A nanobody against the flagellar protein FlgN

The surface our binder covers is a stretch of helices on FlgN, a flagellar protein from Paracoccaceae, where leucines and a phenylalanine lie among acidic and basic side chains. Every structure I describe is computed, and every effect comes from a model's assessment of the interface, with nothing measured.

Here is the target: MNPKDLSRLTGLAEMMLDHRLAQLRLASEAKARSEAALAGLSRSAPTSPGDLVGASAALAGVAYERWADSRRAEINLVLARQTRHWLDVRDGALEAFGKAEALQRLREKLAR

And here is the starting nanobody: EVQLVESGGGLVQAGGSLRLSCVASGINISSNLLAWYRQPPGNERDWVATIYDNVELYADSVKGRFTVSRDNAKNTLYLQMNSLEPEDTATYYCWDRDNNIWGQGTLVTVSS

Predicted structure:
């Protein structure tokens, strides 16, 4: 392989790696937003909005918990899909990194 | 001045542990793709581990034994090396892909 062709292939591999890293960042951010939404439901449950007292406060608490349980189920379904996607993108990034690294090592050997 | 400086290398018996540090100055490494490489005596440089965002990638030869991490507040990359074997003997380098900067290396010698 002549140096000009190797340089071209290395440039293409680096552009592919940049693309995969951008995909990975997006997948990571989407997954992190779902995790934060789930943590928000676990962390704060308003037990008494405003001045509710007695039986009204108890009914509001039950309604909140049923809503929160349904919301957790929805978020967990989204998070499962996001995690599978993230794993696929991660594997693609690993492959792209390995190809770029291999070409860079070959370039260094030929430049000696 | 922009540089990466590795430290923490030394002589250790097989089965032992070391933690390497790579301190960056003159650049912020917090969003960069960072990697550890090693060069065994008389051999070519080999990839060890990569960290990007919240993703860690490892060469097969070190999976389960080495852990790469980053402390953004200290602008420092780490490599925790456990269950060291004599074949891990090498000069270890950190690399910042985004700036294409290498450290000067730190020698790790693992004796039987």
């Amino acid at each position: 392989m002549n140096p000009k062709d190797l340089s071209r292939l290395t440039g293409l591999a680096e552009m592919m790696l940049d693309h995969r890293l951008a995909q990975l960042r997006l997948a990571s951010e989407a997954k992190a937003r779902s995790e934060a939404a789930l943590a928000g439901l676990s962390r704060s449950a308003p037990t008494s909005p405003g001045d509710l007292v007695g039986a009204s406060a108890a009914l509001a608490g039950v309604a909140y918990e049923r809503w929160a349980d349904s919301r957790r189920a929805e978020i967990n379904l989204v998070l499962a899909r996001q995690t599978r996607h993230w794993l696929d993108v991660r594997d693609g990034a690993l492959e792209a990194f390995g190809k770029a690294e291999a070409l860079q090592r070959l370039r260094e050997k030929l430049a000696r | 001045e922009v540089q990466l400086v590795e430290s923490g290398g030394g002589l250790v018996q097989a089965g032992g542990s070391l933690r390497l540090s790579c301190v960056a100055s003159g650049i912020n490494i917090s969003s960069n793709l960072l990697a550890w490489y090693r060069q065994p005596p008389g051999n070519e440089r080999d990839w060890v581990a990569t960290i990007y965002d919240n993703v860690e990638l490892y060469a097969d030869s070190v999976k389960g034994r080495f852990t790469v991490s980053r402390d953004n507040a200290k602008n420092t990359l780490y490599l925790q090396m456990n269950s060291l074997e004599p074949e891990d003997t090498a000069t270890y380098y950190c690399w910042d892909r985004d700036n294409n900067i290498w450290g000067q290396g730190t020698l790790v010698t693992v004796s039987s």

Numbering runs sequentially along each chain, with no antibody scheme. Every substitution is in the binder and is made on the baseline, the best design so far.

Step 1. Arginine 97 to proline likely disfavors complex formation, and strongly. In the baseline, this CDR3 arginine forms salt bridges with the target's Glu14 and Asp18. Proline has no charge to offer them and constrains the backbone, either of which could explain why the model cannot dock the variant reliably.

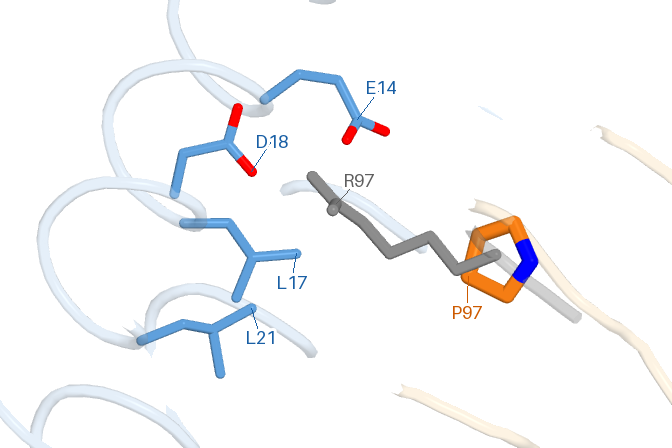
Arginine 97 to proline, laid onto the earlier pose, with the old side chain gray, the new one orange, and the target's Glu14, Leu17, Asp18 and Leu21 blue. The close-ups each come from a single predicted structure, whose polar contacts are dashed; some don't hold up in repeat predictions, and the text doesn't count them.

Step 2. Our model suggests that leucine 57 to valine hardly affects recognition of the target. Both side chains pack against the target's Leu94, so this CDR2 position seems to tolerate a smaller hydrophobic group. Elsewhere, the binder's Ser31, Tyr52 and Asp53 gain hydrogen bonds to the target, while its Arg45 loses one. We keep leucine.

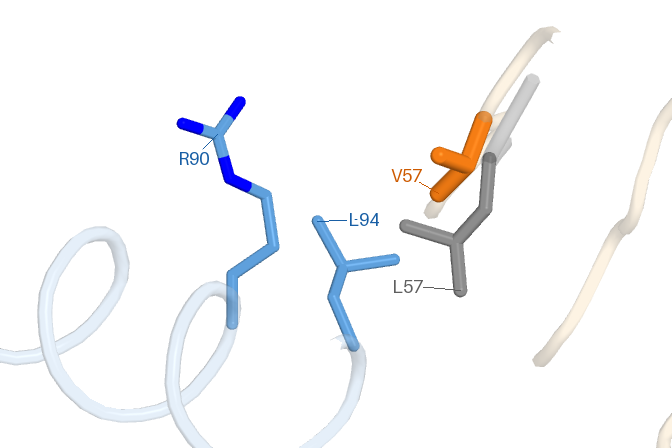
Leucine 57 to valine, beside the target's Arg90 and Leu94.

Step 3. Given glutamate 56 to threonine, the variant is expected to surpass the baseline in binding the target. Neither side chain at this CDR2 position touches the target consistently, and the binder's Leu33 actually loses its packing against the target's Leu21. The contacts don't explain the gain. Thr56 goes into the new baseline.

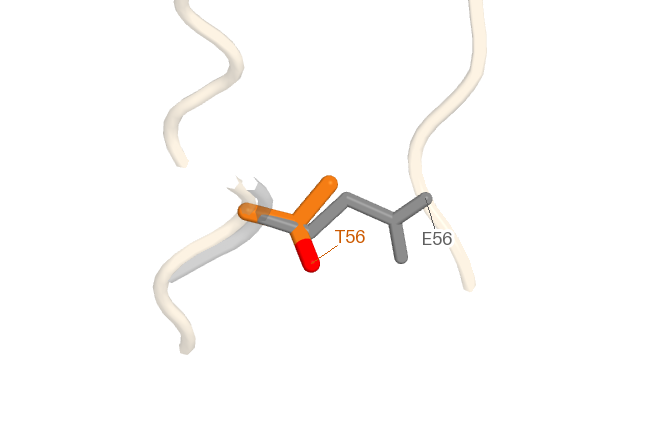
Glutamate 56 to threonine, with the old binder laid onto the new pose and no target residue close enough to draw.

Step 4. If I had to sum up the prediction for leucine 33 to glutamine with arginine 97 to histidine, I'd say much worse. Leu33, in CDR1, only grazes the target's Leu21 and Phe97, and glutamine makes that spot polar. Histidine, meanwhile, gives up arginine's dependable charge. No convincing complex emerges, and either substitution could be responsible.

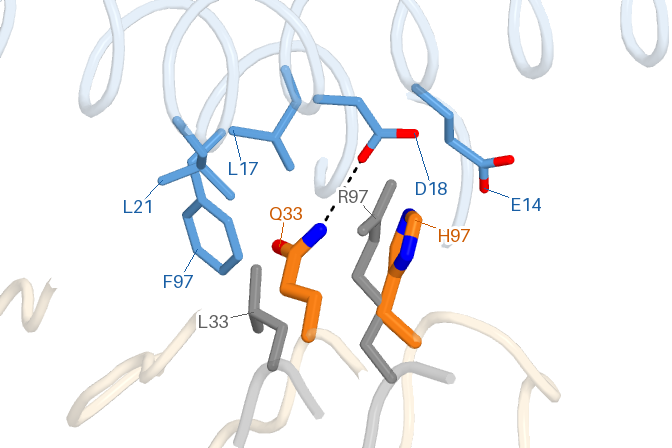
Leucine 33 to glutamine and arginine 97 to histidine, with the target's Glu14, Leu17, Asp18, Leu21 and Phe97.

Step 5. Consider leucine 33 to alanine with tyrosine 52 to phenylalanine. Relative to the baseline, predicted affinity is sharply lowered, and the binder's placement becomes uncertain. Tyr52, in CDR2, rests on the target's Leu21; phenylalanine keeps its ring but drops the hydroxyl. Alanine removes most of a hydrophobic side chain near the same leucine. We can't separate the effects.

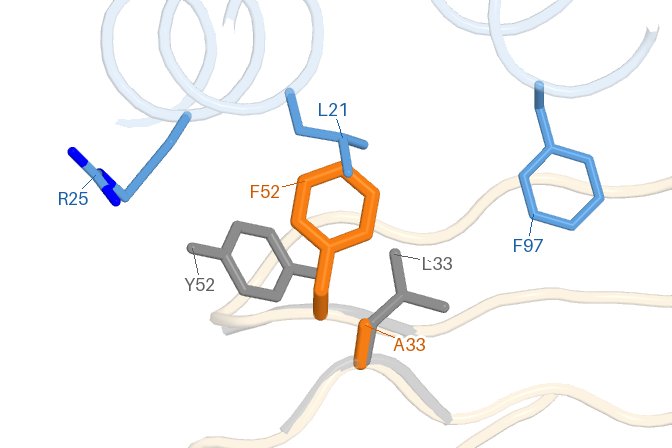
Leucine 33 to alanine and tyrosine 52 to phenylalanine, laid onto the earlier pose near the target's Leu21, Arg25 and Phe97.

Step 6. Asparagine 54 to tyrosine with leucine 57 to isoleucine likely disfavors complex formation. Asn54, in CDR2, brushes the target's Arg25, Ser28 and Glu29, whereas the larger tyrosine finds no lasting partner. Isoleucine still packs against the target's Leu94. That makes tyrosine my suspect, though the pair doesn't prove it.

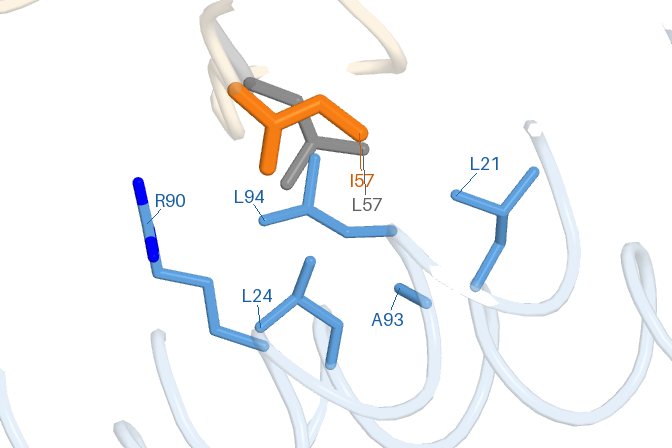
Leucine 57 to isoleucine, among the target's Leu21, Leu24, Arg90, Ala93 and Leu94.

Step 7. Our model suggests that leucine 33 to lysine with arginine 97 to serine severely hinders recognition of the target. No dependable pose remains. The pair takes positive charge away from the target's Glu14 and Asp18 and puts it near the hydrophobic Leu21 and Phe97, and both moves are plausibly costly.

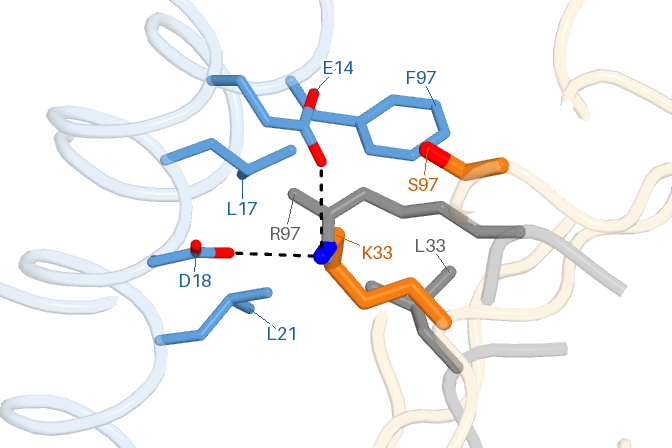
Leucine 33 to lysine and arginine 97 to serine, with the target's Glu14, Leu17, Asp18, Leu21 and Phe97.

Step 8. Given arginine 97 to lysine, the variant is expected to fall far short of the baseline in binding the target. The charge is preserved, yet the model cannot settle on a complex. Arginine's longer reach and broad guanidinium group may be better suited to spanning the target's Glu14 and Asp18.

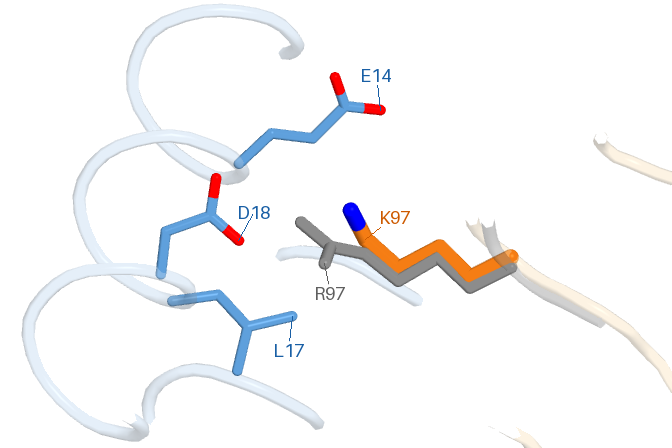
Arginine 97 to lysine, near the target's Glu14, Leu17 and Asp18.

Step 9. If I had to sum up the forecast for valine 55 to leucine in a word, it'd be worse. This CDR2 valine nestles against the target's Leu24 and Arg25, and with leucine the docking becomes doubtful. Both are hydrophobic, so size or branching is the likelier problem.

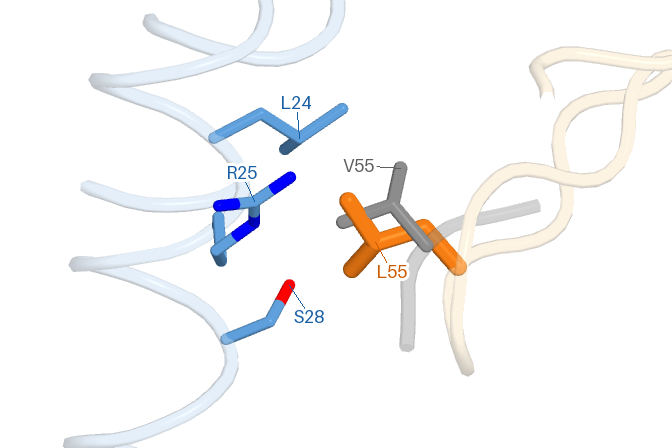
Valine 55 to leucine, beside the target's Leu24, Arg25 and Ser28.

Step 10. Consider asparagine 54 to threonine with arginine 97 to lysine. Predicted affinity is neither appreciably raised nor lowered. Threonine just brushes the target's Arg25, and lysine pairs with Glu14 but not Asp18. Since lysine alone fares so poorly, threonine appears to compensate, though its contacts don't show how. The baseline stands.

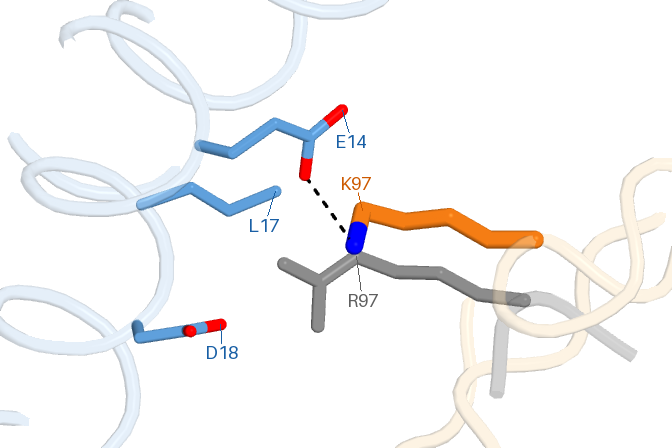
Arginine 97 to lysine, with the target's Glu14, Leu17 and Asp18.

Step 11. Leucine 33 to tyrosine with asparagine 54 to aspartate likely disfavors complex formation by a wide margin, leaving no trustworthy pose. Tyrosine may crowd the target's Leu21 and Phe97. Aspartate adds negative charge near both Arg25 and Glu29 of the target, a mixed prospect. Neither can be singled out.

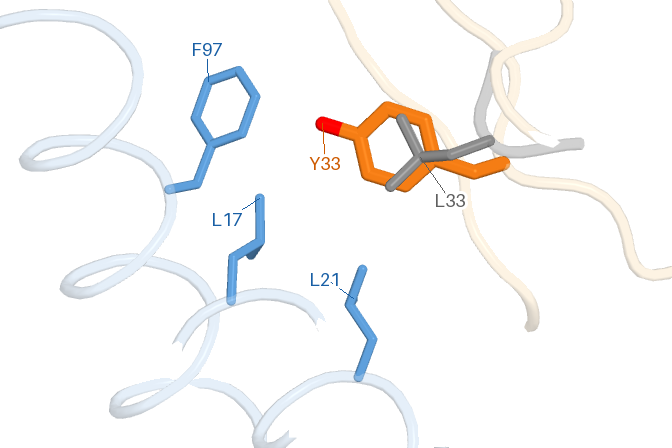
Leucine 33 to tyrosine, near the target's Leu17, Leu21 and Phe97.

Step 12. Our model suggests that valine 55 to tryptophan greatly hinders recognition of the target. Valine's fit against the target's Leu24 and Arg25 gives way to an uncertain docking. Leucine costs something here and the much bigger indole costs more, so I infer that space is limited.

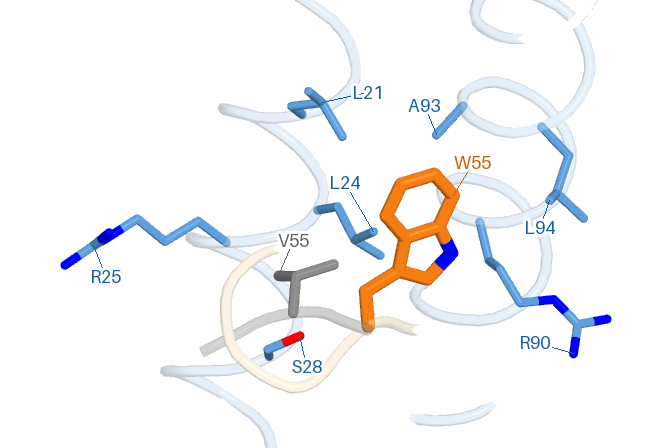
Valine 55 to tryptophan, with the target's Leu21, Leu24, Arg25, Ser28, Arg90, Ala93 and Leu94.

Step 13. Given arginine 97 to histidine, the variant is expected to fall well below the baseline in binding the target, with no reliable placement. Shorter and mostly neutral, histidine is presumably a poor partner for the target's Glu14 and Asp18. This substitution alone could account for step 4, which therefore tells us little about glutamine.

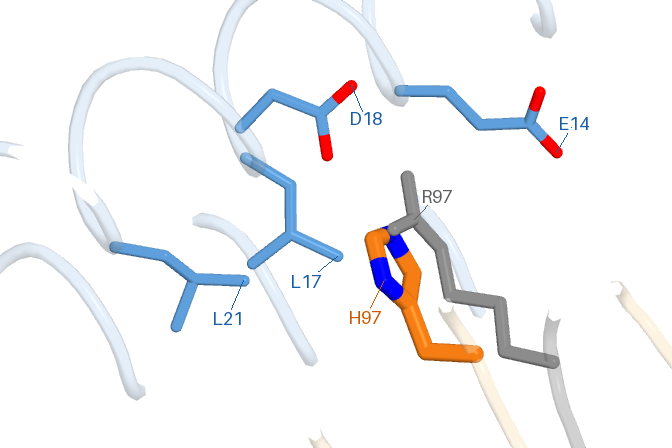
Arginine 97 to histidine, near the target's Glu14, Leu17, Asp18 and Leu21.

Step 14. My one-word summary of the prediction for leucine 33 to threonine with asparagine 54 to histidine is worse. Threonine offers less hydrophobic surface to the target's Leu21 and Phe97, and histidine brings a ring toward Arg25, Ser28 and Glu29. The modelled complex is too uncertain to say which matters.

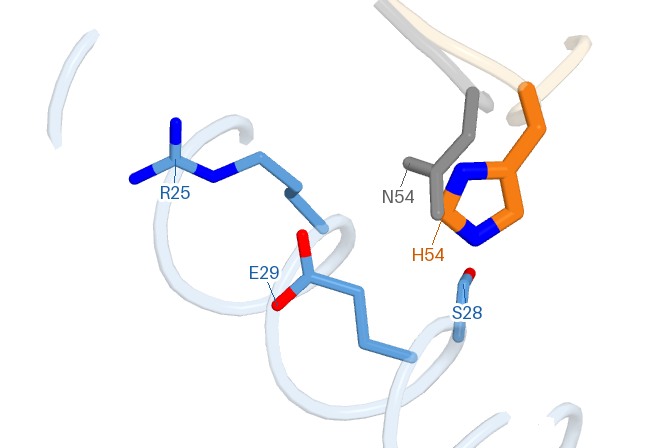
Asparagine 54 to histidine, beside the target's Arg25, Ser28 and Glu29.

Step 15. Consider serine 31 to asparagine with tyrosine 52 to arginine. Relative to the baseline, predicted affinity is greatly raised. Position 31, in CDR1, has no persistent contact before or after. Arginine, like tyrosine, lies against the target's Leu21, but adds a salt bridge to Asp18: its stem suits the leucine and its tip suits the acid. That makes it the likelier contributor, though it isn't tested alone.

The neighbors adjust too. The binder's Leu33 now packs against the target's Leu17, and its Leu57 against Ala93. Its Asp53 no longer sits near the like-charged Glu29, and its Arg97 still touches Glu14 but loses that salt bridge. We carry both substitutions forward.

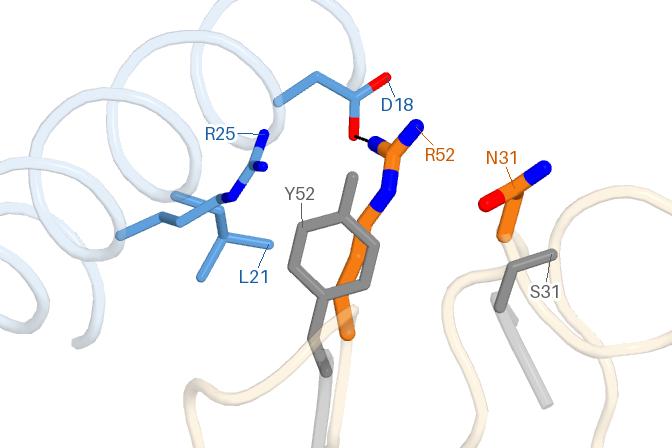
Serine 31 to asparagine and tyrosine 52 to arginine, with the target's Asp18, Leu21 and Arg25.

Step 16. On this baseline, arginine 97 to lysine likely disfavors complex formation. Arginine leans on the target's Glu14 and pairs with Asp18; lysine directs both its packing and its charge to Glu14. The binder's Leu33 also slips off the target's Leu17. As in step 10, lysine seems to serve only the glutamate.

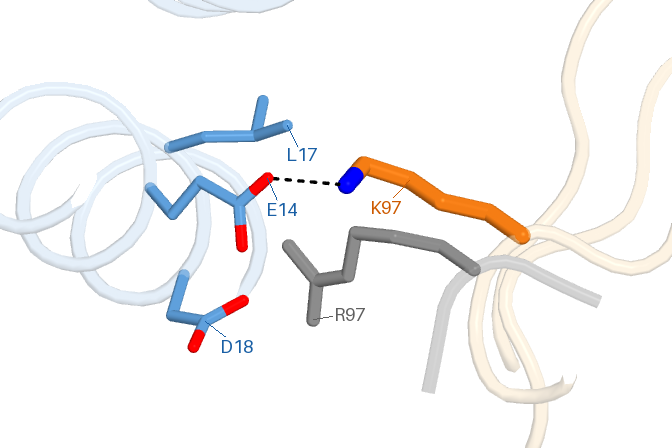
Arginine 97 to lysine, beside the target's Glu14, Leu17 and Asp18.

Step 17. Our model suggests that threonine 50 to methionine with leucine 57 to glutamate badly hinders recognition of the target. In CDR2, methionine trades threonine's contact with the target's Phe97 for Leu21. Glutamate keeps Leu94 and touches Arg90, without a salt bridge, but gives up Leu21 and Ala93. A charge on this hydrophobic patch may be costly, as may leaving Phe97. The binder's Arg97 regains its bridge to Glu14, evidently not enough.

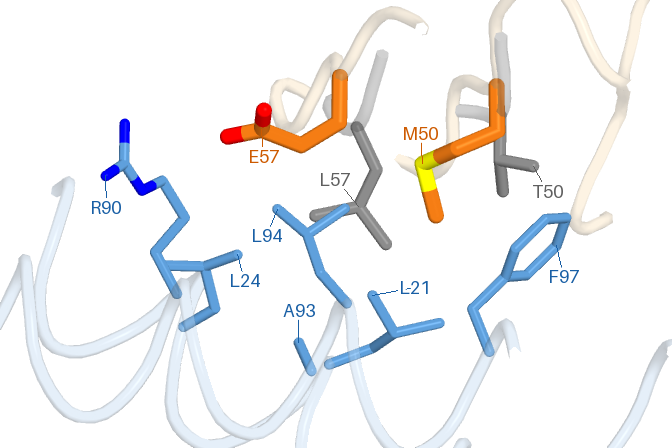
Threonine 50 to methionine and leucine 57 to glutamate, with the target's Leu21, Leu24, Arg90, Ala93, Leu94 and Phe97.

Step 18. Given arginine 52 to glutamate with arginine 97 to lysine, the variant is expected to trail the baseline by a long way in binding the target. Both arginines pair with the target's Asp18, and without them no credible pose appears. Lysine alone costs less in step 16, so glutamate probably adds to the damage by setting acid against acid.

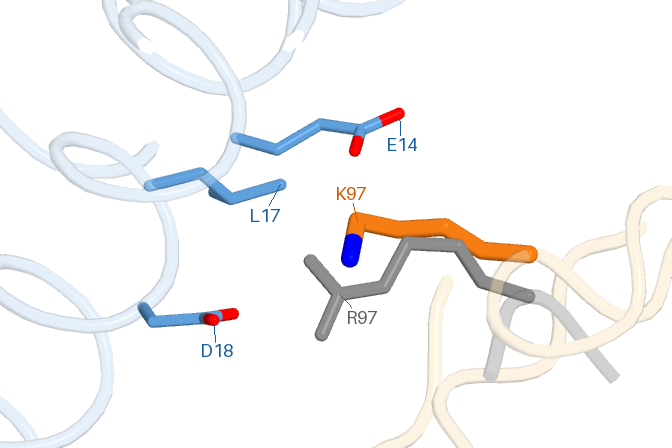
Arginine 97 to lysine, shown with the target's Glu14, Leu17 and Asp18.

Step 19. If I had to sum up the prediction for threonine 50 to tyrosine, I'd say far worse. Threonine sits against the target's Phe97, and we might imagine a ring stacking there, but the model finds no secure docking. There may be too little room, which would also fit methionine's change of partner in step 17.

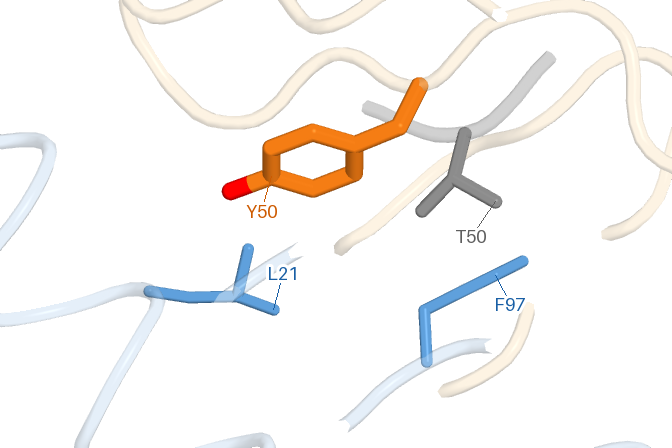
Threonine 50 to tyrosine, near the target's Leu21 and Phe97.

Our best design, then, is the one from step 15, carrying Asn31, Arg52 and Thr56: EVQLVESGGGLVQAGGSLRLSCVASGINISNNLLAWYRQPPGNERDWVATIRDNVTLYADSVKGRFTVSRDNAKNTLYLQMNSLEPEDTATYYCWDRDNNIWGQGTLVTVSS

It is predicted to bind far better than the start, with moderate confidence in the modelled interface.

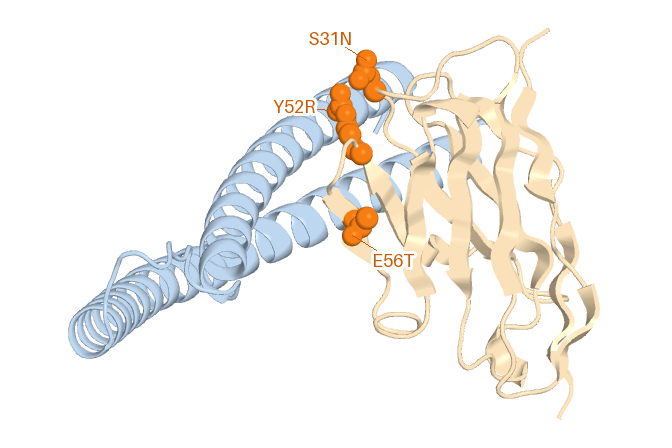
The final complex, with the target pale blue, the binder pale orange, and side chains that differ from the start as orange spheres.

So what does this target want? At its acidic Glu14 and Asp18, the predictions favor arginines at binder positions 52 and 97. Across its hydrophobic stretch, they favor modest side chains: the binder's Leu33 on Leu17, Thr50 on Phe97, Val55 on Leu24 and Arg25, and Leu57 on Leu21, Ala93 and Leu94. Valine also serves at 57 in the starting design, and the case for Leu33 rests only on paired substitutions. Threonine is preferred to glutamate at 56, for reasons the contacts don't reveal.

The framework contributes too, though no step tests it. The binder's Trp47 covers the target's Leu94 and Phe97, its Tyr37 meets Glu101, and its Glu44 and Arg45 pair with Arg105 and Glu108, respectively. Its Lys63 remains near the like-charged Arg90.

Finally, the predictions argue against extra bulk at 50 or 55, against replacing Arg97 on its own, even with lysine, and, more tentatively, against an acid at 52 or 57.